Mutating a minibinder against a Hexamita inflata cystatin domain-containing protein

The binder covers a surface of strands, loops and helical segments on a cystatin domain-containing protein from Hexamita inflata, where nonpolar side chains lie beside charged ones. The binder itself is a helical miniprotein of 86 residues. All structures and binding changes described here are computed predictions, not measurements.

Target sequence: MLFLLYSTQMVGGFTERSLDSIDPKIMSLVSDYMLNTVKQKDFKITSVQSQVVAGINFKFTVEFGGKRAILVVFRSLSQQIEVSSYTELNDEM

Starting binder sequence: SISEKERKILKALLEAVENLSEKFEKGEDSFSPSTKDFLEDTVLEVLKAFGLRAEELKEAYRNKDVKRIIEVFNEIKEEIRKLIAQ

Co-folded model of the target and the binder:
């Protein structure tokens, strides 16, 4: 019981994180991706959530130019760090 | 009994813990920024999700107590192996 108390409920679930708690290397990757791929130097991170998988997914919500987007950075248990998805949100309605 | 998804995660975690434990045993890159970031941002979070001595390891690492770190890693490895064997 004790050793499995939180496994299914916490594995795969998203936990809100403070930006100050995120590895600067991951934050730099976010900035580099926004600048070099999205072509947006000025952006604001409004939230970051983490999800336990075979590593950690960091789900960033970003805002720029009146748009919102979701940027997911995956850090694996094999020490790989990569952007795994970027999705602009259509929340005009 | 653990799910197949959890078993896959635990196998990856065991490999990561084994690799980190070896770093501390050899004194190679043990307290580098790279090792610190991987341990704190990834390994400790996964350990916490499975209830696998994350706080014990975090405290030992914060104190730079290499003998304690290796001891906690050994306990974690044993616990993971038991979970996988179910």
């Amino acid at each position: 019981m004790l050793f499995l108390l939180y496994s299914t409920q916490m594995v795969g679930g998203f936990t809100e994180r403070s930006l100050d708690s995120i590895d600067p290397k991951i934050m730099s990757l976010v900035s580099d991706y926004m600048l070099n791929t999205v072509k947006q130097k000025d952006f604001k991170i409004t939230s970051v959530q983490s999800q336990v998988v075979a590593g950690i997914n960091f789900k960033f919500t970003v805002e720029f130019g009146g748009k919102r987007a979701i940027l997911v950075v995956f850090r694996s248990l094999s020490q790989q760090i990569e952007v795994s998805s970027y999705t602009e949100l259509n929340d005009e309605m | 009994s653990i799910s197949e998804k959890e078993r896959k995660i635990l196998k990856a975690l065991l490999e990561a813990v084994e690799n980190l434990s070896e770093k501390f045993e050899k004194g190679e890159d043990s307290f580098s920024p790279s090792t610190k970031d991987f341990l704190e941002d990834t390994v400790l979070e996964v350990l916490k999700a499975f209830g696998l001595r994350a706080e014990e390891l975090k405290e030992a690492y914060r104190n730079k107590d290499v003998k304690r770190i290796i001891e906690v890693f050994n306990e974690i490895k044993e616990e993971i192996r038991k979970l996988i064997a179910q």

Each variant is made from, and compared with, the template, meaning the best design so far. Mutations are always in the binder, and target residues are marked as such.

1. What does A49→K do in helix 2, where the alanine rests against target V52? Result: The variant is a poorer predicted binder, and the template stays. Lysine still reaches target V52, so the contacts do not explain the drop, though a charge may be unwelcome beside that nonpolar side chain.

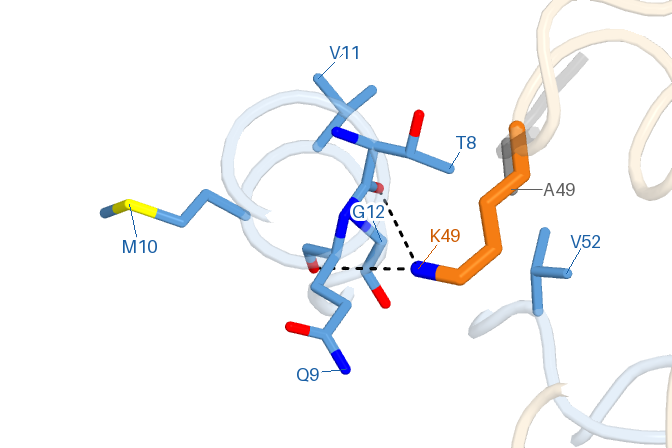
A49→K near target M10, V11 and V52, with the old side chain in gray, the new one in orange and target residues in blue. Only one of the repeated predictions is pictured each time, with dashes for its possible hydrogen bonds; only those that persist from model to model count as bonds in the text.

2. In helix 2, binder T42 touches target G55, I56 and L77, while binder V46 touches target V52, G55 and L77. How do T42→Y and V46→R fare together? Result: The pair is far inferior by the score and is dropped. No reliable bound arrangement emerges, perhaps because two much larger side chains cannot fit where the helix runs close to the target.

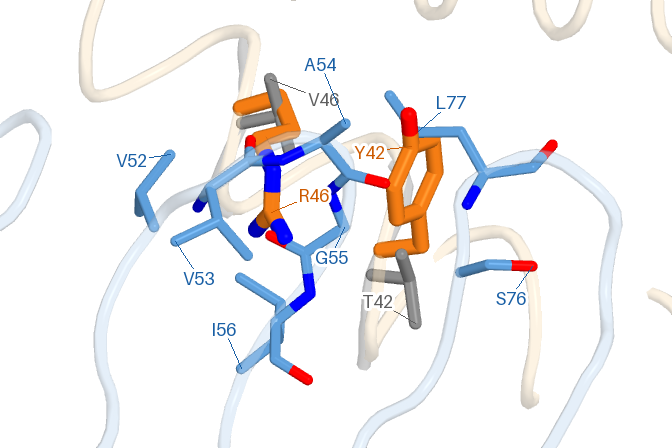
T42→Y and V46→R, laid onto the template's pose, near target V52, G55, I56 and L77.

3. What follows from E6→V and I9→F in helix 1, where the glutamate grazes target S7 and T8 and the isoleucine lies against target V53 and A54? Result: Predicted binding is far poorer, so neither is kept. The binder cannot be placed with confidence. The ring may crowd the target loop, but either mutation could be responsible.

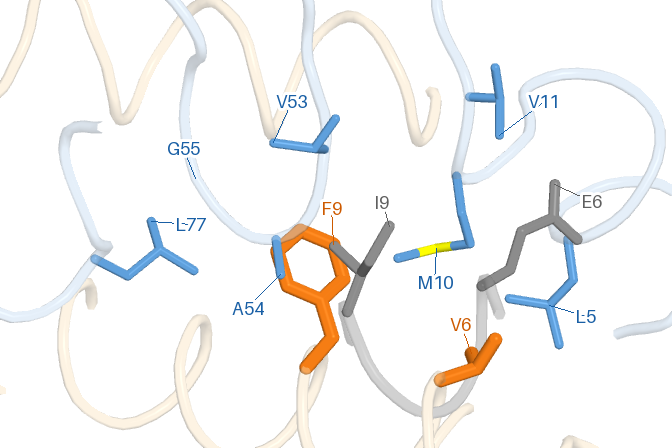
E6→V and I9→F near target M10, V11, V53 and A54.

4. In helix 2, binder P33 has no lasting target contact, and binder S34 only brushes target K25 and Q79. What do P33→E and S34→D bring? Result: This is a better predicted binder and becomes the template. Binder D34 forms a salt bridge with target K25, as does the existing binder D37, while binder E33 finds no steady partner. Charge pairing plausibly helps, although replacing the proline may also matter.

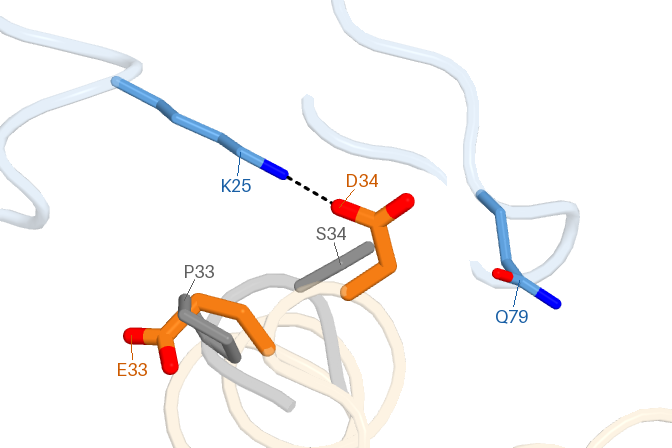
P33→E and S34→D with target K25 and Q79.

5. How does helix 2 respond to F38→Y and F50→L, when the first ring sits against target L77 and Q79 and the second against target V11? Result: By the score the variant is far inferior, and it is set aside. Its position on the target is uncertain. An awkwardly buried hydroxyl or the loss of a ring could be the cause.

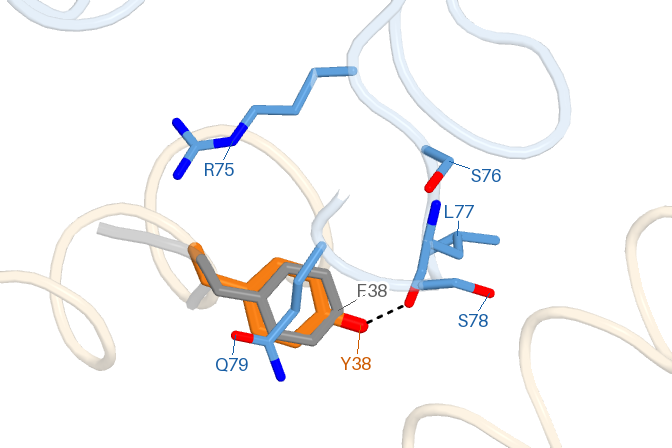
F38→Y near target R75, L77 and Q79.

6. Binder F38 contacts target L77 and Q79, and binder V46 now contacts target V52 and G55. What happens with F38→L and V46→T? Result: They make a far poorer predicted binder and are discarded. The leucine meets target S78 and Q79, and the threonine only target V52. Binder L13 and A16 lose target L77, and binder D34 loses its salt bridge. New hydrogen bonds from binder D37 and D41 to target Q79 apparently cannot make up for this.

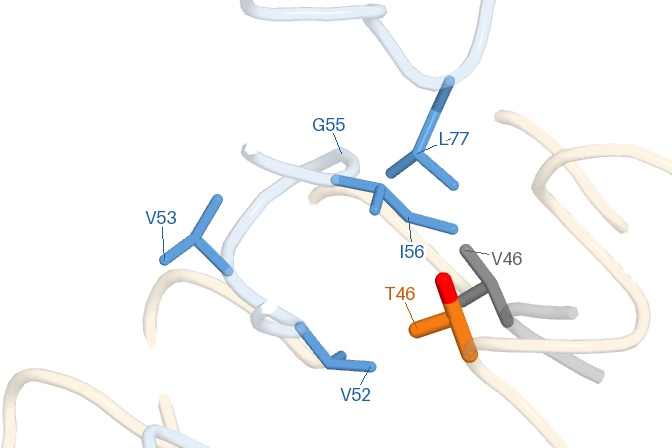
V46→T near target V52, G55 and L77.

7. What is the effect of L13→Y and A16→G, at two helix 1 positions that both lean on target L77? Result: The template stands, as the variant is far inferior by the score. No dependable complex is predicted. Tyrosine may be too bulky here, while glycine removes a contacting methyl group and tends to loosen a helix.

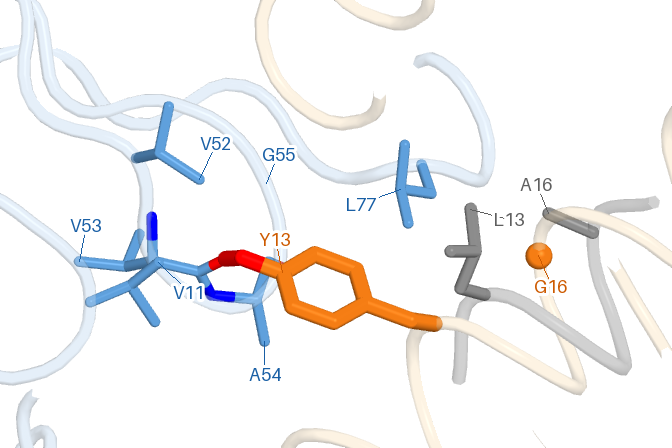
L13→Y and A16→G near target A54, G55 and L77.

8. Binder I9 lies on target V53 and A54, and binder D34 pairs with target K25. Where do I9→Y and D34→I lead? Result: Modelled binding is far poorer, and both are left behind. The new contacts are uncertain, but isoleucine cannot form a salt bridge. A ring at binder position 9 may also fit badly, although here, as in variant 3, it is not tested alone.

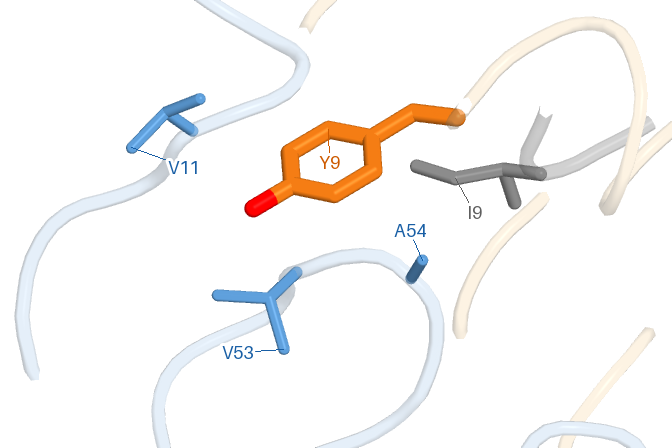
I9→Y beside target V11, V53 and A54.

9. In helix 2, binder D37 forms a salt bridge with target K25 but also sits near the like charge of target D23. How does D37→Y compare? Result: It is superior by the score and is carried forward. The tyrosine lies against target D23 and P24, and the binder shifts, bringing its D41 onto target F58 and its T42 onto target I56. Relief of repulsion and added packing probably outweigh the lost bridge.

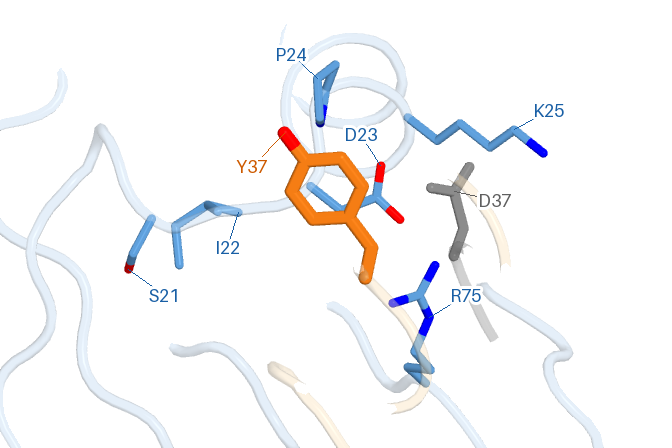
D37→Y near target D23, P24 and K25.

10. What does F38→L do alone, in place of the ring that covers target L77 and Q79? Result: The variant is a far poorer predicted binder, so phenylalanine stays. Leucine retains only target Q79. Although binder T42 gains target L77, binder A12 loses it, and binder D41 leaves target F58. The ring seems to provide a reach and breadth that leucine lacks.

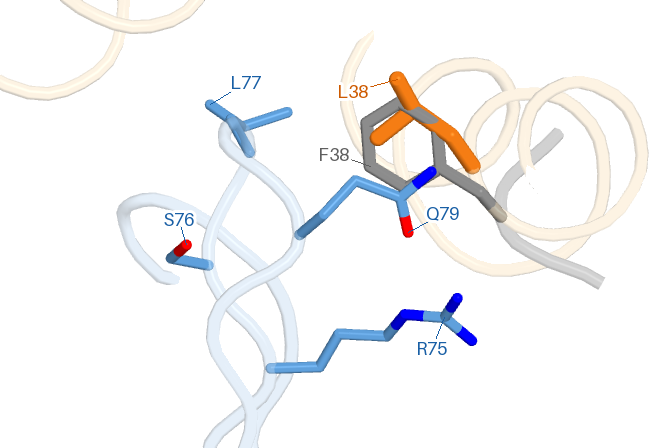
F38→L beside target R75, S76, L77 and Q79.

11. Binder D34 bridges to target K25, while binder G51, in a loop, just skims target Q9. What comes of D34→W with G51→Y? Result: Far inferior by the score, the pair is not adopted. The prediction settles on no clear placement. Losing the charge pair may hurt, as may putting a large residue where the loop could need glycine's flexibility.

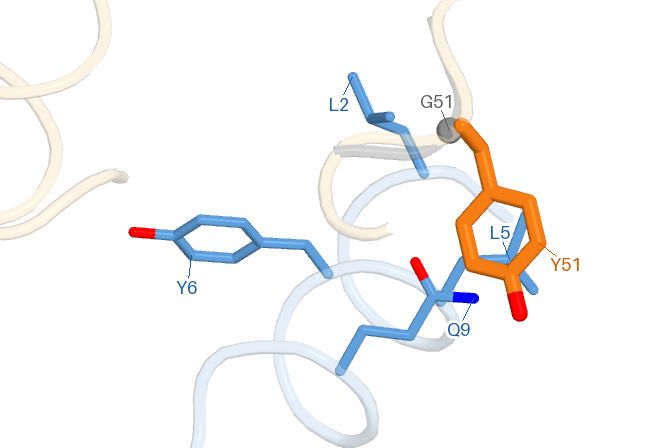
G51→Y, laid onto the template's pose, near target L2, L5, Y6 and Q9.

12. Binder A16 touches target L77. Binder D41 forms salt bridges with target R17 and R75, rests on target F58 and lies near the negative target D23. How do A16→W and D41→W perform? Result: This is a far poorer predicted binder, and the template is unchanged. The bound arrangement is unresolved. Tryptophan cannot replace the salt bridges, and either large ring might push the surfaces apart.

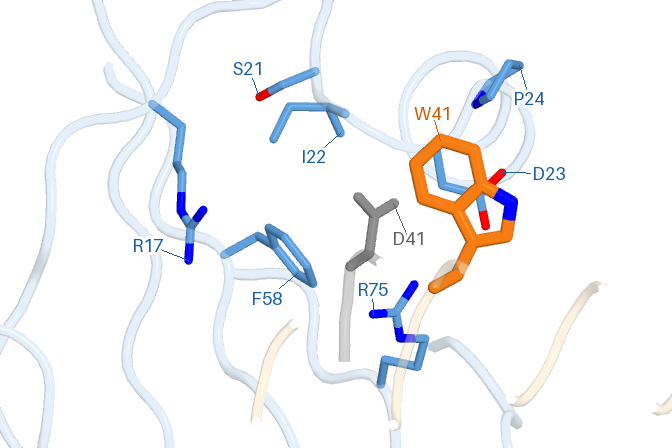
D41→W near target R17, D23, F58 and R75.

13. Binder S1, at the chain's start, has no regular target partner, and binder A12 in helix 1 meets target L77. What do S1→N and A12→L change? Result: The variant is superior by the score and takes over as template. The leucine spans target Y6 and L77. The binder shifts, and its K5 now lies against target Q9 and hydrogen bonds to the backbone of target M10. Since the asparagine makes no steady contact, wider nonpolar coverage is the likelier explanation, though the mutations are not tested separately.

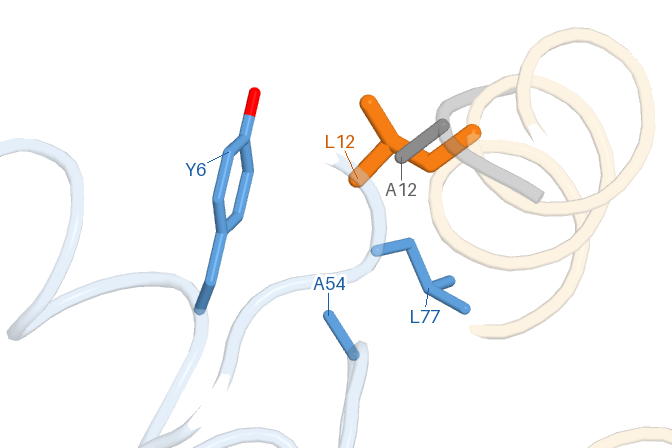
A12→L with target Y6, A54 and L77.

14. What happens when F38→L is paired with F50→W, given that binder F38 lies on target L77 and Q79 and binder F50 now scarcely reaches target V11? Result: Predicted binding is far poorer, and neither mutation is retained. The tryptophan finds target M10, but the leucine again holds only target Q79. As the binder shifts, its T42 and V46 gain target L77, while its L12 loses target Y6 and L77. Variant 10 suggests that F38→L accounts for much of the damage.

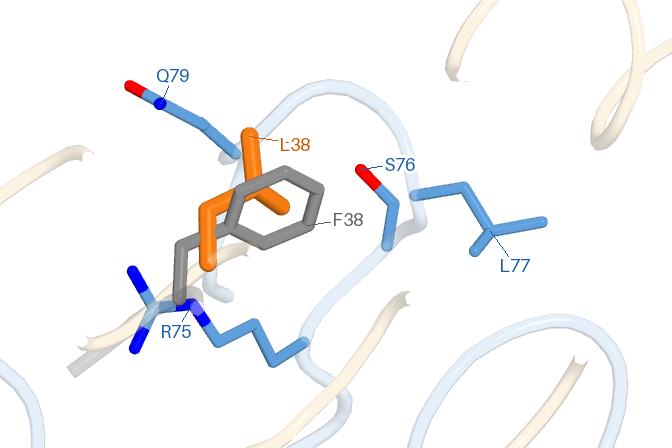
F38→L near target R75, S76, L77 and Q79.

15. The methyl group of binder A49 sits against target V52. What does removing it by A49→G do? Result: The score rates the variant far inferior, so alanine remains. Glycine loses target V52 and only grazes target M10. Binder K5 also lets go of target Q9 and M10, and binder L12 of target Y6. The methyl probably both fills a small space and steadies helix 2.

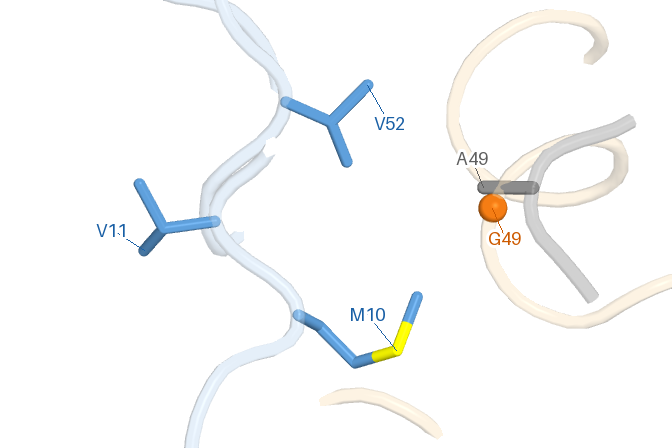
A49→G near target M10, V11 and V52.

16. How does E22→D fare, shortening a helix 1 side chain that has no consistent target contact? Result: The variant is about level by the score, and the template stays. Aspartate makes no steady contact either, and keeping the same charge away from the interface presumably disturbs little.

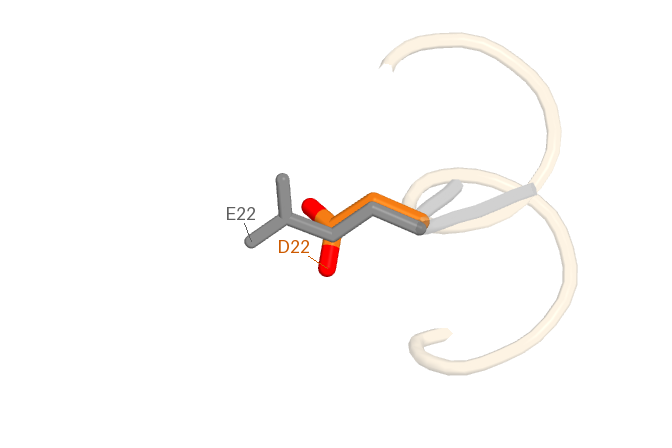
E22→D, with no target residue close enough to be drawn.

17. What if E22→D is joined by I69→V in helix 4, another position with no lasting target contact? Result: Predicted binding is essentially unchanged, and the pair is not carried forward. Neither new residue engages the target. Binder E45 loses a salt bridge with target R17, which suggests that this bridge contributes little.

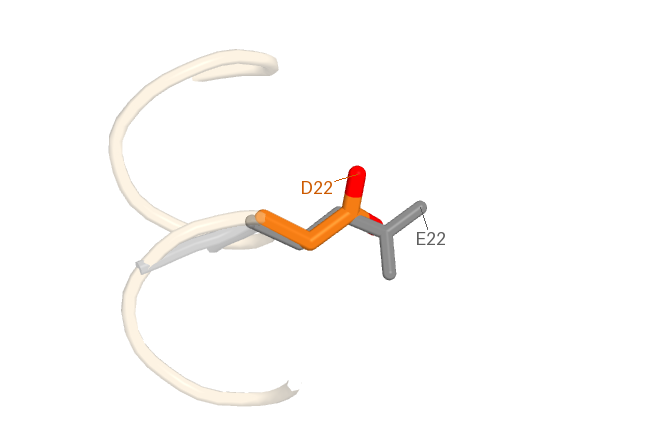
E22→D in the double variant, with no target residue near enough to show.

18. Binder S30, in a loop, lacks a steady target partner, while binder D34 pairs with target K25. What is the outcome of S30→M and D34→S? Result: They give a poorer predicted binder and are dropped. Methionine finds no partner, and serine merely brushes target Q79. Binder Y37 gains target I22, but binder K5, L12 and E45 lose interactions. The missing bridge to target K25 is a likely cause, in keeping with variant 4.

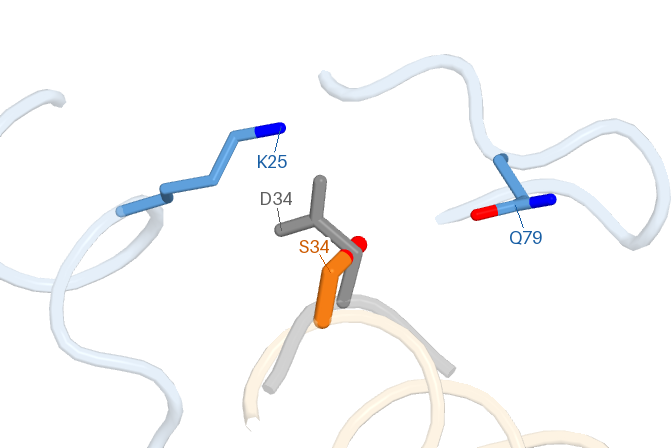
D34→S with target K25 and Q79.

The best design overall is variant 13, a far better predicted binder than the start. It carries S1→N, A12→L, P33→E, S34→D and D37→Y, and its interface is modelled with confidence.

Final binder sequence: NISEKERKILKLLLEAVENLSEKFEKGEDSFSEDTKYFLEDTVLEVLKAFGLRAEELKEAYRNKDVKRIIEVFNEIKEEIRKLIAQ

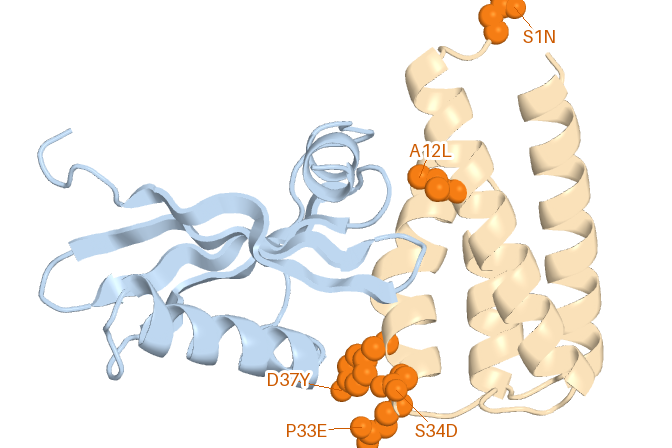
The final complex, with the target in pale blue, the binder in pale orange and side chains that differ from the start as orange spheres.

The predictions favor a binder that surrounds target L77 with nonpolar side chains, here binder L12, L13, A16 and F38. The evidence is clearest for binder F38, where leucine is no substitute for the ring. Along target V52 to I56, they favor the modest side chains of binder I9, T42, V46 and A49, with alanine preferred to both glycine and lysine at the last of these.

On the polar side, they favor aspartates at binder positions 34 and 41, facing target K25 and R75, and tyrosine over aspartate at binder position 37, beside target D23 and P24. They argue against giving up those two salt bridges or adding bulky residues at binder positions 9, 13, 16, 42 and 46, although these cautions rest on paired mutations.